Engineer: How does a binder grip a surface where exposed hydrophobic side chains lie among acidic and basic ones? The target is a bacterial CHC2-type zinc finger domain-containing protein.

Its sequence is: MGYFTDDFLRRLRNDININEVVGALGLETRRGTGLFRFHCPLCHGFHTATNPKTNLARCFDCKVNFNPIDLVMETTGCNFINSVEFLKKQQMNAPRTEG

The starting 78-residue minibinder is: MSVNEIFEEYKKFKRLLYTVSKKDRRILINRVKELLAIVKAVMPISDEASQALLRYIRIQLEDILEILKFMELEDEEQ

Computed backbone of the complex, before any changes:
């Protein structure tokens, strides 16, 4: 069994709103034409944007998609366990930010 | 291969999934299968925290493999 089940991990990557993750990580964003843009955690270019339809962030330079778990790990450098715990806290806490 | 090296290789394949050419897709499929085999071999000798990450990587690689195989079948139907 380990720490987390397969089903839990699939739900975590798919069900947490990627835009809330960007906000929780404190990533600086600018609204260009269309979606929010921010710096890619891999290449550091300012060409990464979220897509709420897919729940992914995509770097248009690297062509990498980031699910919520990926985005936390790569932005913070946290290990996998701590990154999952970060996301669990975002789910458990009621939204307190202005909507 | 260490757990960290497995994770880095997984991230490389995730990037390639959406950029790989039709002619290179079979090469990527084989590399994903190889990494899946490595994950399965390393998992039972890893500590519990590493096993959790390896389960995540396995899930992701299985999804990548399914997508690549569907893309390959669509190419062959033409």
């Amino acid at each position: 069994m380990g720490y987390f089940t397969d089903d839990f991990l699939r739900r975590l990557r798919n069900d947490i709103n990627i835009n809330e993750v960007v906000g929780a990580l404190g990533l600086e964003t600018r609204r260009g034409t269309g979606l929010f843009r921010f710096h890619c955690p891999l290449c550091h270019g300012f060409h990464t944007a979220t897509n709420p339809k897919t729940n992914l962030a995509r770097c248009f330079d690297c062509k990498v998609n980031f699910n919520p778990i990926d985005l936390v790990m790569e932005t913070t450098g946290c290990n996998f366990i701590n990154s999952v715990e970060f996301l669990k806290k975002q789910q458990m806490n009621a939204p307190r930010t202005e909507g | 291969m260490s757990v960290n090296e497995i994770f880095e290789e997984y991230k490389k394949f995730k990037r390639l999934l959406y950029t790989v050419s039709k002619k290179d897709r079979r090469i990527l499929i084989n590399r994903v299968k190889e990494l899946l085999a490595i994950v399965k071999a390393v998992m039972p000798i890893s500590d519990e925290a590493s096993q959790a990450l390896l389960r995540y990587i396995r899930i992701q690689l299985e999804d990548i493999l399914e997508i690549l195989k569907f893309m390959e079948l669509e190419d062959e139907e033409q």

Analyst: It has to cover the greasy groups without stranding the charges. Every structure and outcome here is a model prediction, not an experimental result. Each round edits the parent, the best binder so far. The first parent has no reliably predicted position on the target.

Engineer: True or false: with N30R+A49E+L53Q, the binder is no longer predicted to bind as well as the parent.

Analyst: True, it is predicted to bind less well. The edits add charge and polarity to helices 2 and 3, but neither design docks convincingly, so contacts cannot explain the loss.

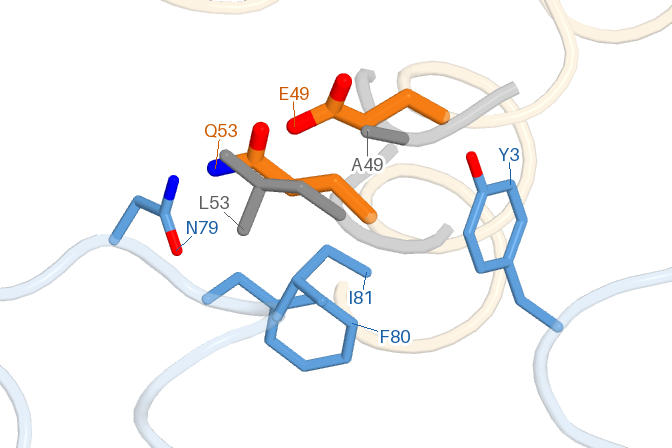
A49E+L53Q near target Tyr3, Phe80 and Ile81, with old side chains gray, new ones orange and target residues blue. Dashes in these pictures mark polar contacts in a single prediction; the text goes by what most predictions agree on, which may be fewer bonds.

Engineer: Does L36I+M43Q+L53Q retain less predicted affinity than the parent?

Analyst: Yes, it retains less. The same helix 3 glutamine now accompanies two helix 2 edits. Placement remains uncertain, and the starting design stays.

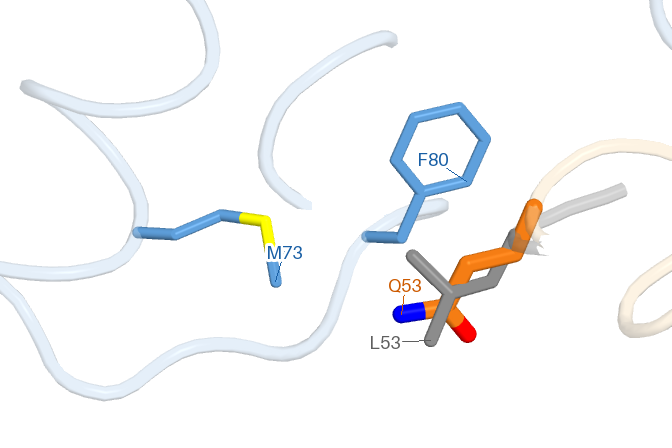
L53Q near target Met73 and Phe80.

Engineer: Following K14R+L53F, how does the binder compare with the parent?

Analyst: It is predicted to bind better, and both edits carry forward. A defined interface appears: binder Arg14, on helix 1, rests against target Val64 and forms salt bridges with Asp70 and Glu74. Binder Phe53, on helix 3, meets target Phe80. Either charge pairing or aromatic packing could be responsible.

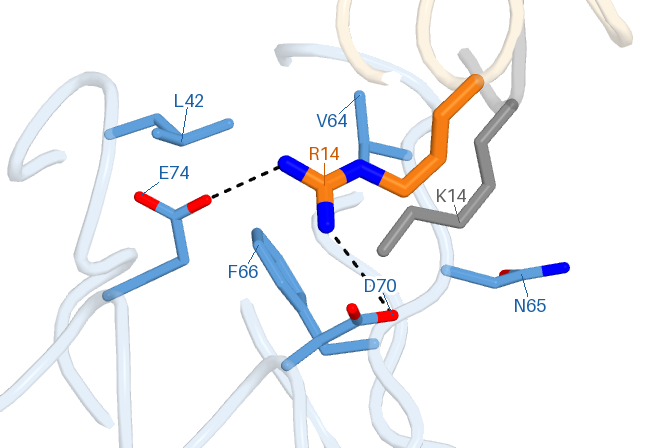
K14R near target Val64, Asp70 and Glu74.

Engineer: Is Y10F+R14K+D63N worse at binding than the parent?

Analyst: Yes, far worse in the prediction, with no dependable docking. Binder Tyr10 loses the hydroxyl that hydrogen-bonds to target Asp70, and binder Asp63 loses the charge that pairs with target Arg13. Lysine keeps position 14 positive, but may span the target's acids less well than arginine's broad guanidinium group.

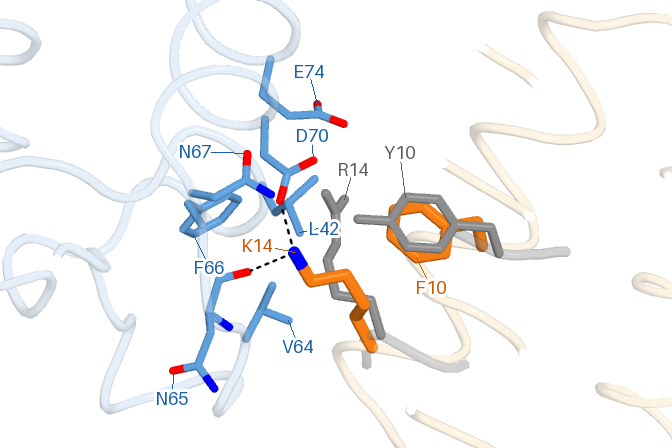
R14K+Y10F near target Val64, Asp70 and Glu74.

Engineer: True or false: with R55Y+D63E, predicted binding falls below the parent's.

Analyst: True, far below, and the binding mode becomes unclear. The parent's Arg55, on helix 3, hydrogen-bonds to the backbone of target Phe4 and pairs with target Asp6. Tyrosine cannot supply that charge, while the longer binder Glu63 may fit target Arg13 poorly.

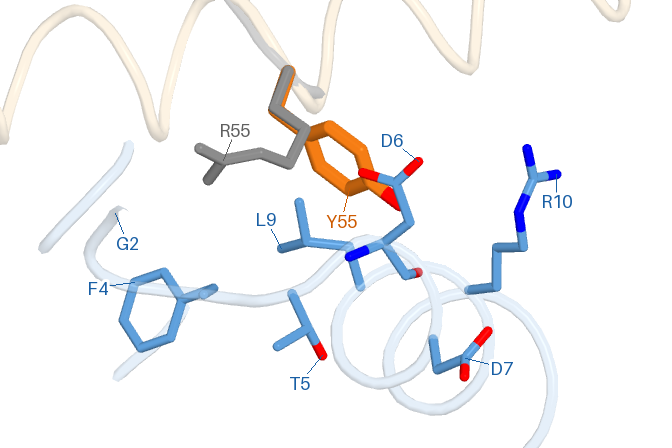
R55Y, laid onto the earlier design's pose, near target Phe4, Asp6 and Leu9.

Engineer: Does R15L+I59E retain less affinity than the parent?

Analyst: Yes, its expected affinity is lower, and it has no settled position. In the parent, Arg15 touches target Val64, and Ile59 lies against target Asp6, Leu9 and Arg10. Glutamate probably suits that spot badly, bringing negative charge beside a leucine and an acid, though R15L may contribute.

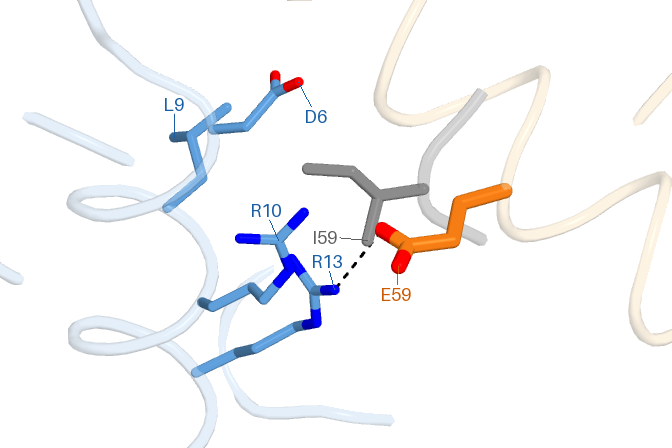
I59E near target Asp6, Leu9 and Arg10.

Engineer: Following F7H+E48P+F53Q, how does binding compare?

Analyst: It is predicted to be far better, and all three edits carry forward. Binder His7, Pro48 and Gln53 keep their predecessors' target partners: Met73, Tyr3 and Phe80, respectively. Binder Lys11 gains a salt bridge to target Glu74, and binder Ala49 now meets target Ile81. Proline might steady the start of helix 3, but no edit is isolated. Gln53 also appears in the first two losing variants, so its setting may matter.

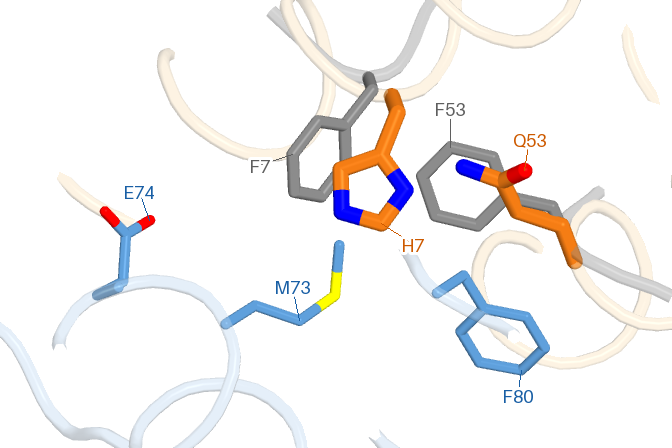
F53Q+F7H near target Met73, Glu74 and Phe80.

Engineer: Is K11R+R58I worse at binding than this parent?

Analyst: Yes, it is modelled as much worse, with no trustworthy placement. Isoleucine cannot keep binder Arg58's salt bridge to target Asp6. Binder Arg11 preserves the charge facing target Glu74, but changes its reach and shape.

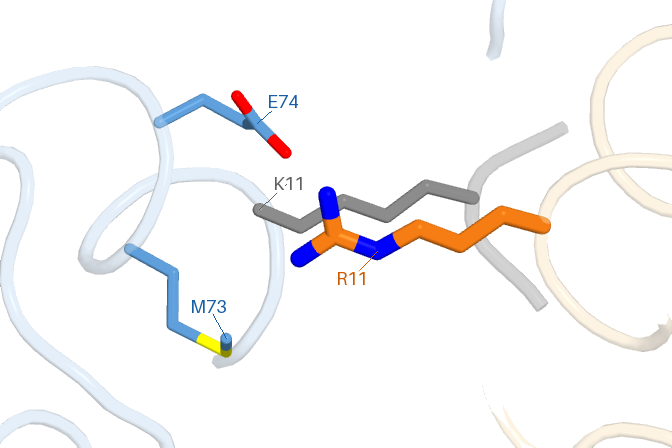
K11R near target Met73 and Glu74.

Engineer: True or false: with A52L+Q53Y, the binder no longer matches the parent's predicted binding.

Analyst: True, by a wide margin, and docking turns uncertain. Binder Ala52 only grazes target Phe4, Leu9 and Phe80, but light contact need not mean spare room. Leucine there, with tyrosine next door, may crowd helix 3 off the surface.

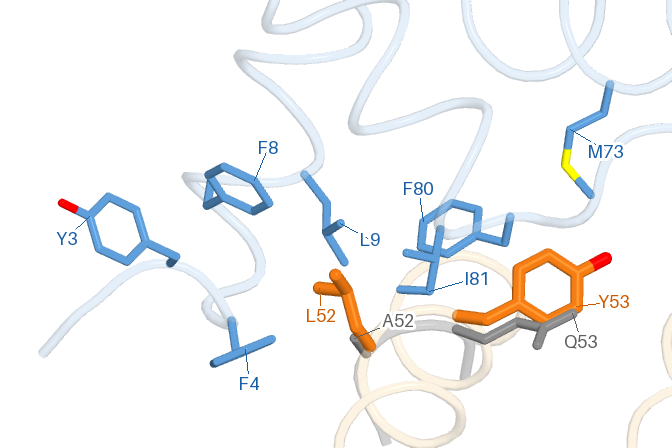
A52L+Q53Y near target Phe4, Leu9 and Phe80.

Engineer: Does P48E+Q60E retain less predicted affinity?

Analyst: Yes, it retains less. Binder Gln60 hydrogen-bonds to target Arg13 and Asn67. Glutamate keeps the Asn67 bond and makes a salt bridge with Arg13, but sits close to target Asp70, where repulsion may outweigh the gain. Binder Glu48 also only brushes target Tyr3, which proline covers more closely.

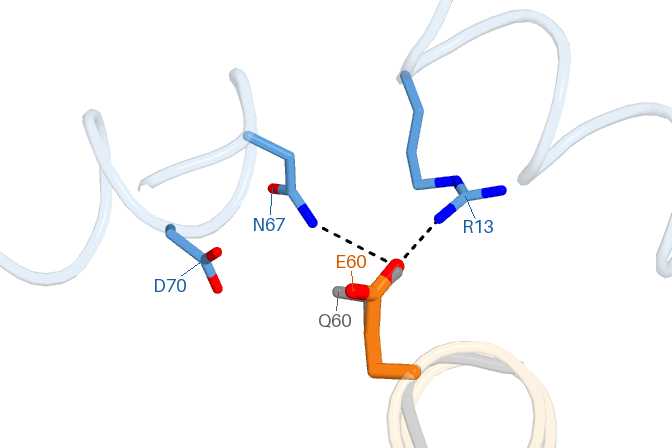
Q60E near target Arg13, Asn67 and Asp70.

Engineer: Following Q53L+I59L, how does the binder compare?

Analyst: Its computed binding is far worse, without a clear bound arrangement. Binder position 53 loses its amide beside target Phe80, and position 59 shifts its branch point beside target Leu9. Shape may matter more here than hydrophobicity alone.

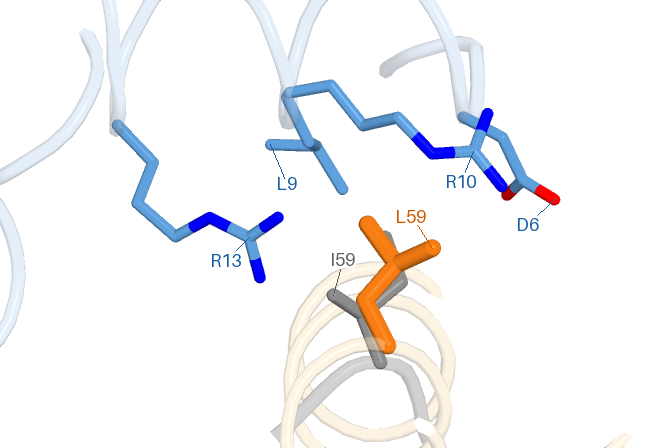
I59L near target Asp6, Leu9 and Arg10.

Engineer: Is Q53K+R58Y worse at binding than the parent?

Analyst: Yes, predicted binding drops sharply, and the binder cannot be placed reliably. Lysine brings a charge to the position facing target Phe80, and tyrosine removes the charge paired with target Asp6. Both replacements of binder Arg58 accompany large losses, though neither comes alone.

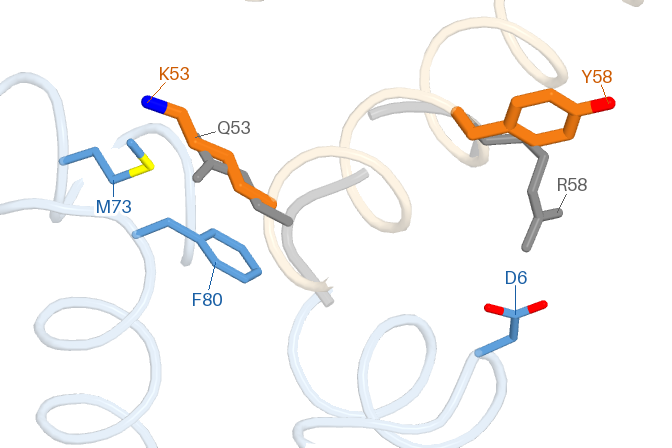
Q53K+R58Y near target Asp6, Met73 and Phe80.

Engineer: True or false: with Y18S+P48L+Y56W, the binder is expected to bind less well.

Analyst: True, far less well, although it still docks. Binder Tyr56 hydrogen-bonds to target Asn67 and Asp70 while leaning on Ile69 and Phe80. Tryptophan extends the packing but loses those bonds, a plausible cost. Binder Arg15 also leaves target Leu42. The gains do not compensate: binder Ser18, in a loop, bonds to target Lys63's backbone, binder Leu48 reaches target Met1, and binder Arg55 pairs with target Asp6.

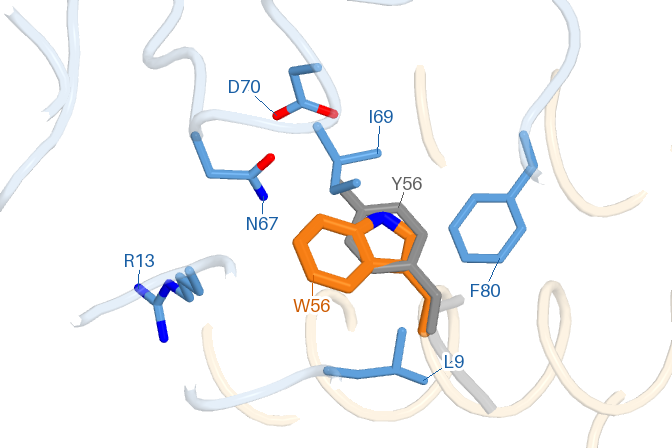
Y56W near target Asn67, Ile69, Asp70 and Phe80.

Engineer: Does H7F+R14L retain less predicted affinity?

Analyst: Yes, much less, with no credible docking. The parent's Arg14 lies along target Val64 and Phe66 and bridges Asp70 and Glu74, whereas leucine offers only packing. Binder Phe7 touches target Met73 in an earlier parent, so R14L is the likelier cause.

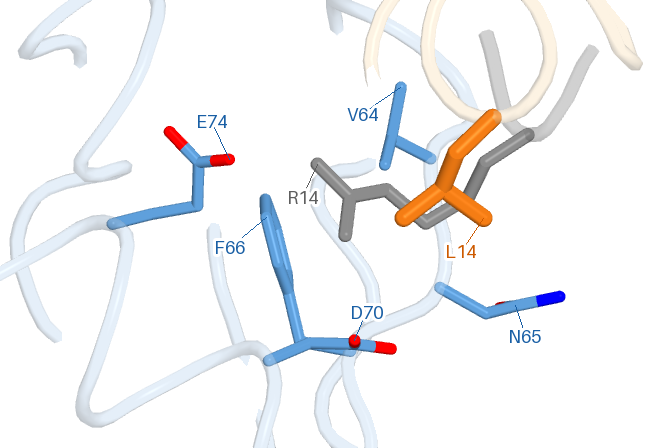
R14L near target Val64, Phe66, Asp70 and Glu74.

Engineer: Following R14A+A52E, how does binding compare?

Analyst: It is predicted to be far worse, and the interface is unresolved. Alanine gives up binder Arg14's salt bridges and reach, while binder Glu52 would push a charge toward target Phe4, Leu9 and Phe80. Either could be costly.

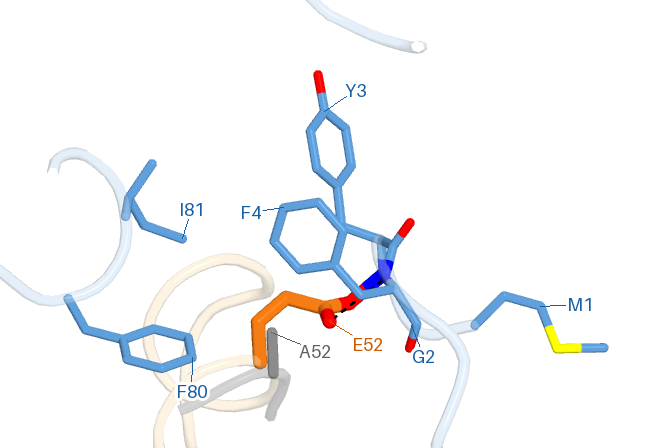
A52E near target Tyr3, Phe4 and Phe80.

Engineer: Is A49E+I57V worse at binding than the parent?

Analyst: No, it is predicted to be better, and both edits carry forward. Binder Glu49 touches target Ile81 as alanine does, and position 57, also on helix 3, has no lasting target contact before or after. Binder Gln60 even loses its bond to target Asn67, so the contacts do not explain the gain.

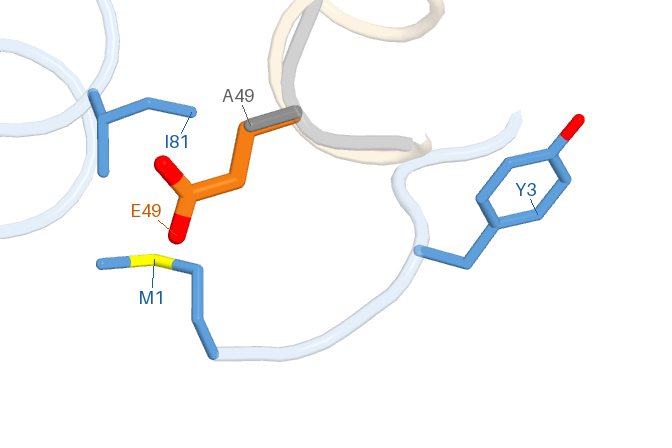
A49E near target Met1, Tyr3 and Ile81.

Engineer: True or false: with K12I+V39I+E76L, the binder no longer binds as well as the parent.

Analyst: False; predicted binding improves, and all three edits are kept. These positions, one on each helix, make no consistent target contact in either design. The more hydrophobic side chains might support the binder's own fold, but that is conjecture.

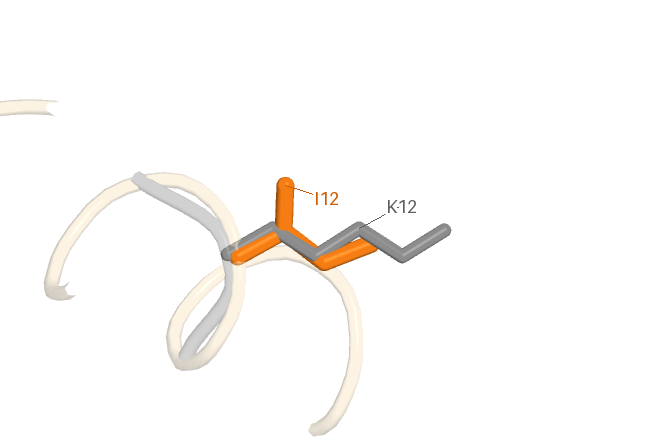
K12I, with no target residue close enough to draw.

Engineer: Does I59L+E72L retain less predicted affinity?

Analyst: Yes, it retains less, so the parent stays. Binder Leu59 still touches target Leu9 and Arg10 but loses isoleucine's contact with Asp6. Binder position 72 makes no steady contact either way. I59L also features in an earlier loss, which suggests that isoleucine fits better.

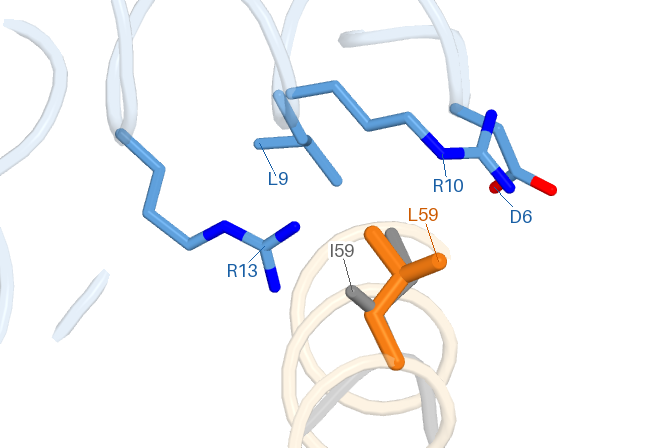
I59L beside target Asp6, Leu9, Arg10 and Arg13.

Engineer: Which design is best overall?

Analyst: The one carrying F7H+K12I+K14R+V39I+E48P+A49E+L53Q+I57V+E76L, which is predicted to bind far better than the start.

Its sequence is: MSVNEIHEEYKIFRRLLYTVSKKDRRILINRVKELLAIIKAVMPISDPESQAQLRYVRIQLEDILEILKFMELEDLEQ

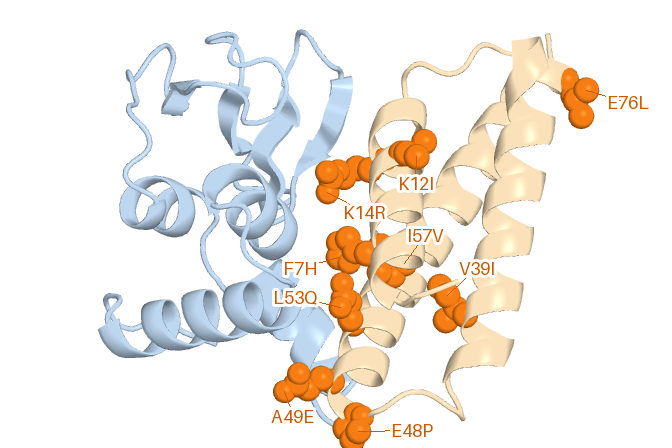
The final complex, with the target pale blue, the binder pale orange and side chains that differ from the start as orange spheres.

Engineer: What does this target want from a binder?

Analyst: On helix 1, the predictions favor partners for the target's acids: Arg14 spanning target Asp70 and Glu74, supported by binder Tyr10's hydroxyl and Lys11's charge.

On helix 3, they favor Pro48 and a small Ala52 against target Tyr3, Gln53 against target Phe80, and a beta-branched Ile59 against target Leu9. Binder Tyr56 combines aromatic packing with hydrogen bonds. Around these, binder Arg55 bonds to the target backbone, Arg58 pairs with target Asp6, and the binder's neutral Gln60 and acidic Asp63 share target Arg13.

They disfavor removing those charges or hydroxyls, enlarging binder positions 52 or 56, and putting acids at 52, 59 or 60. Because the edits come in groups, each single-residue preference remains an inference.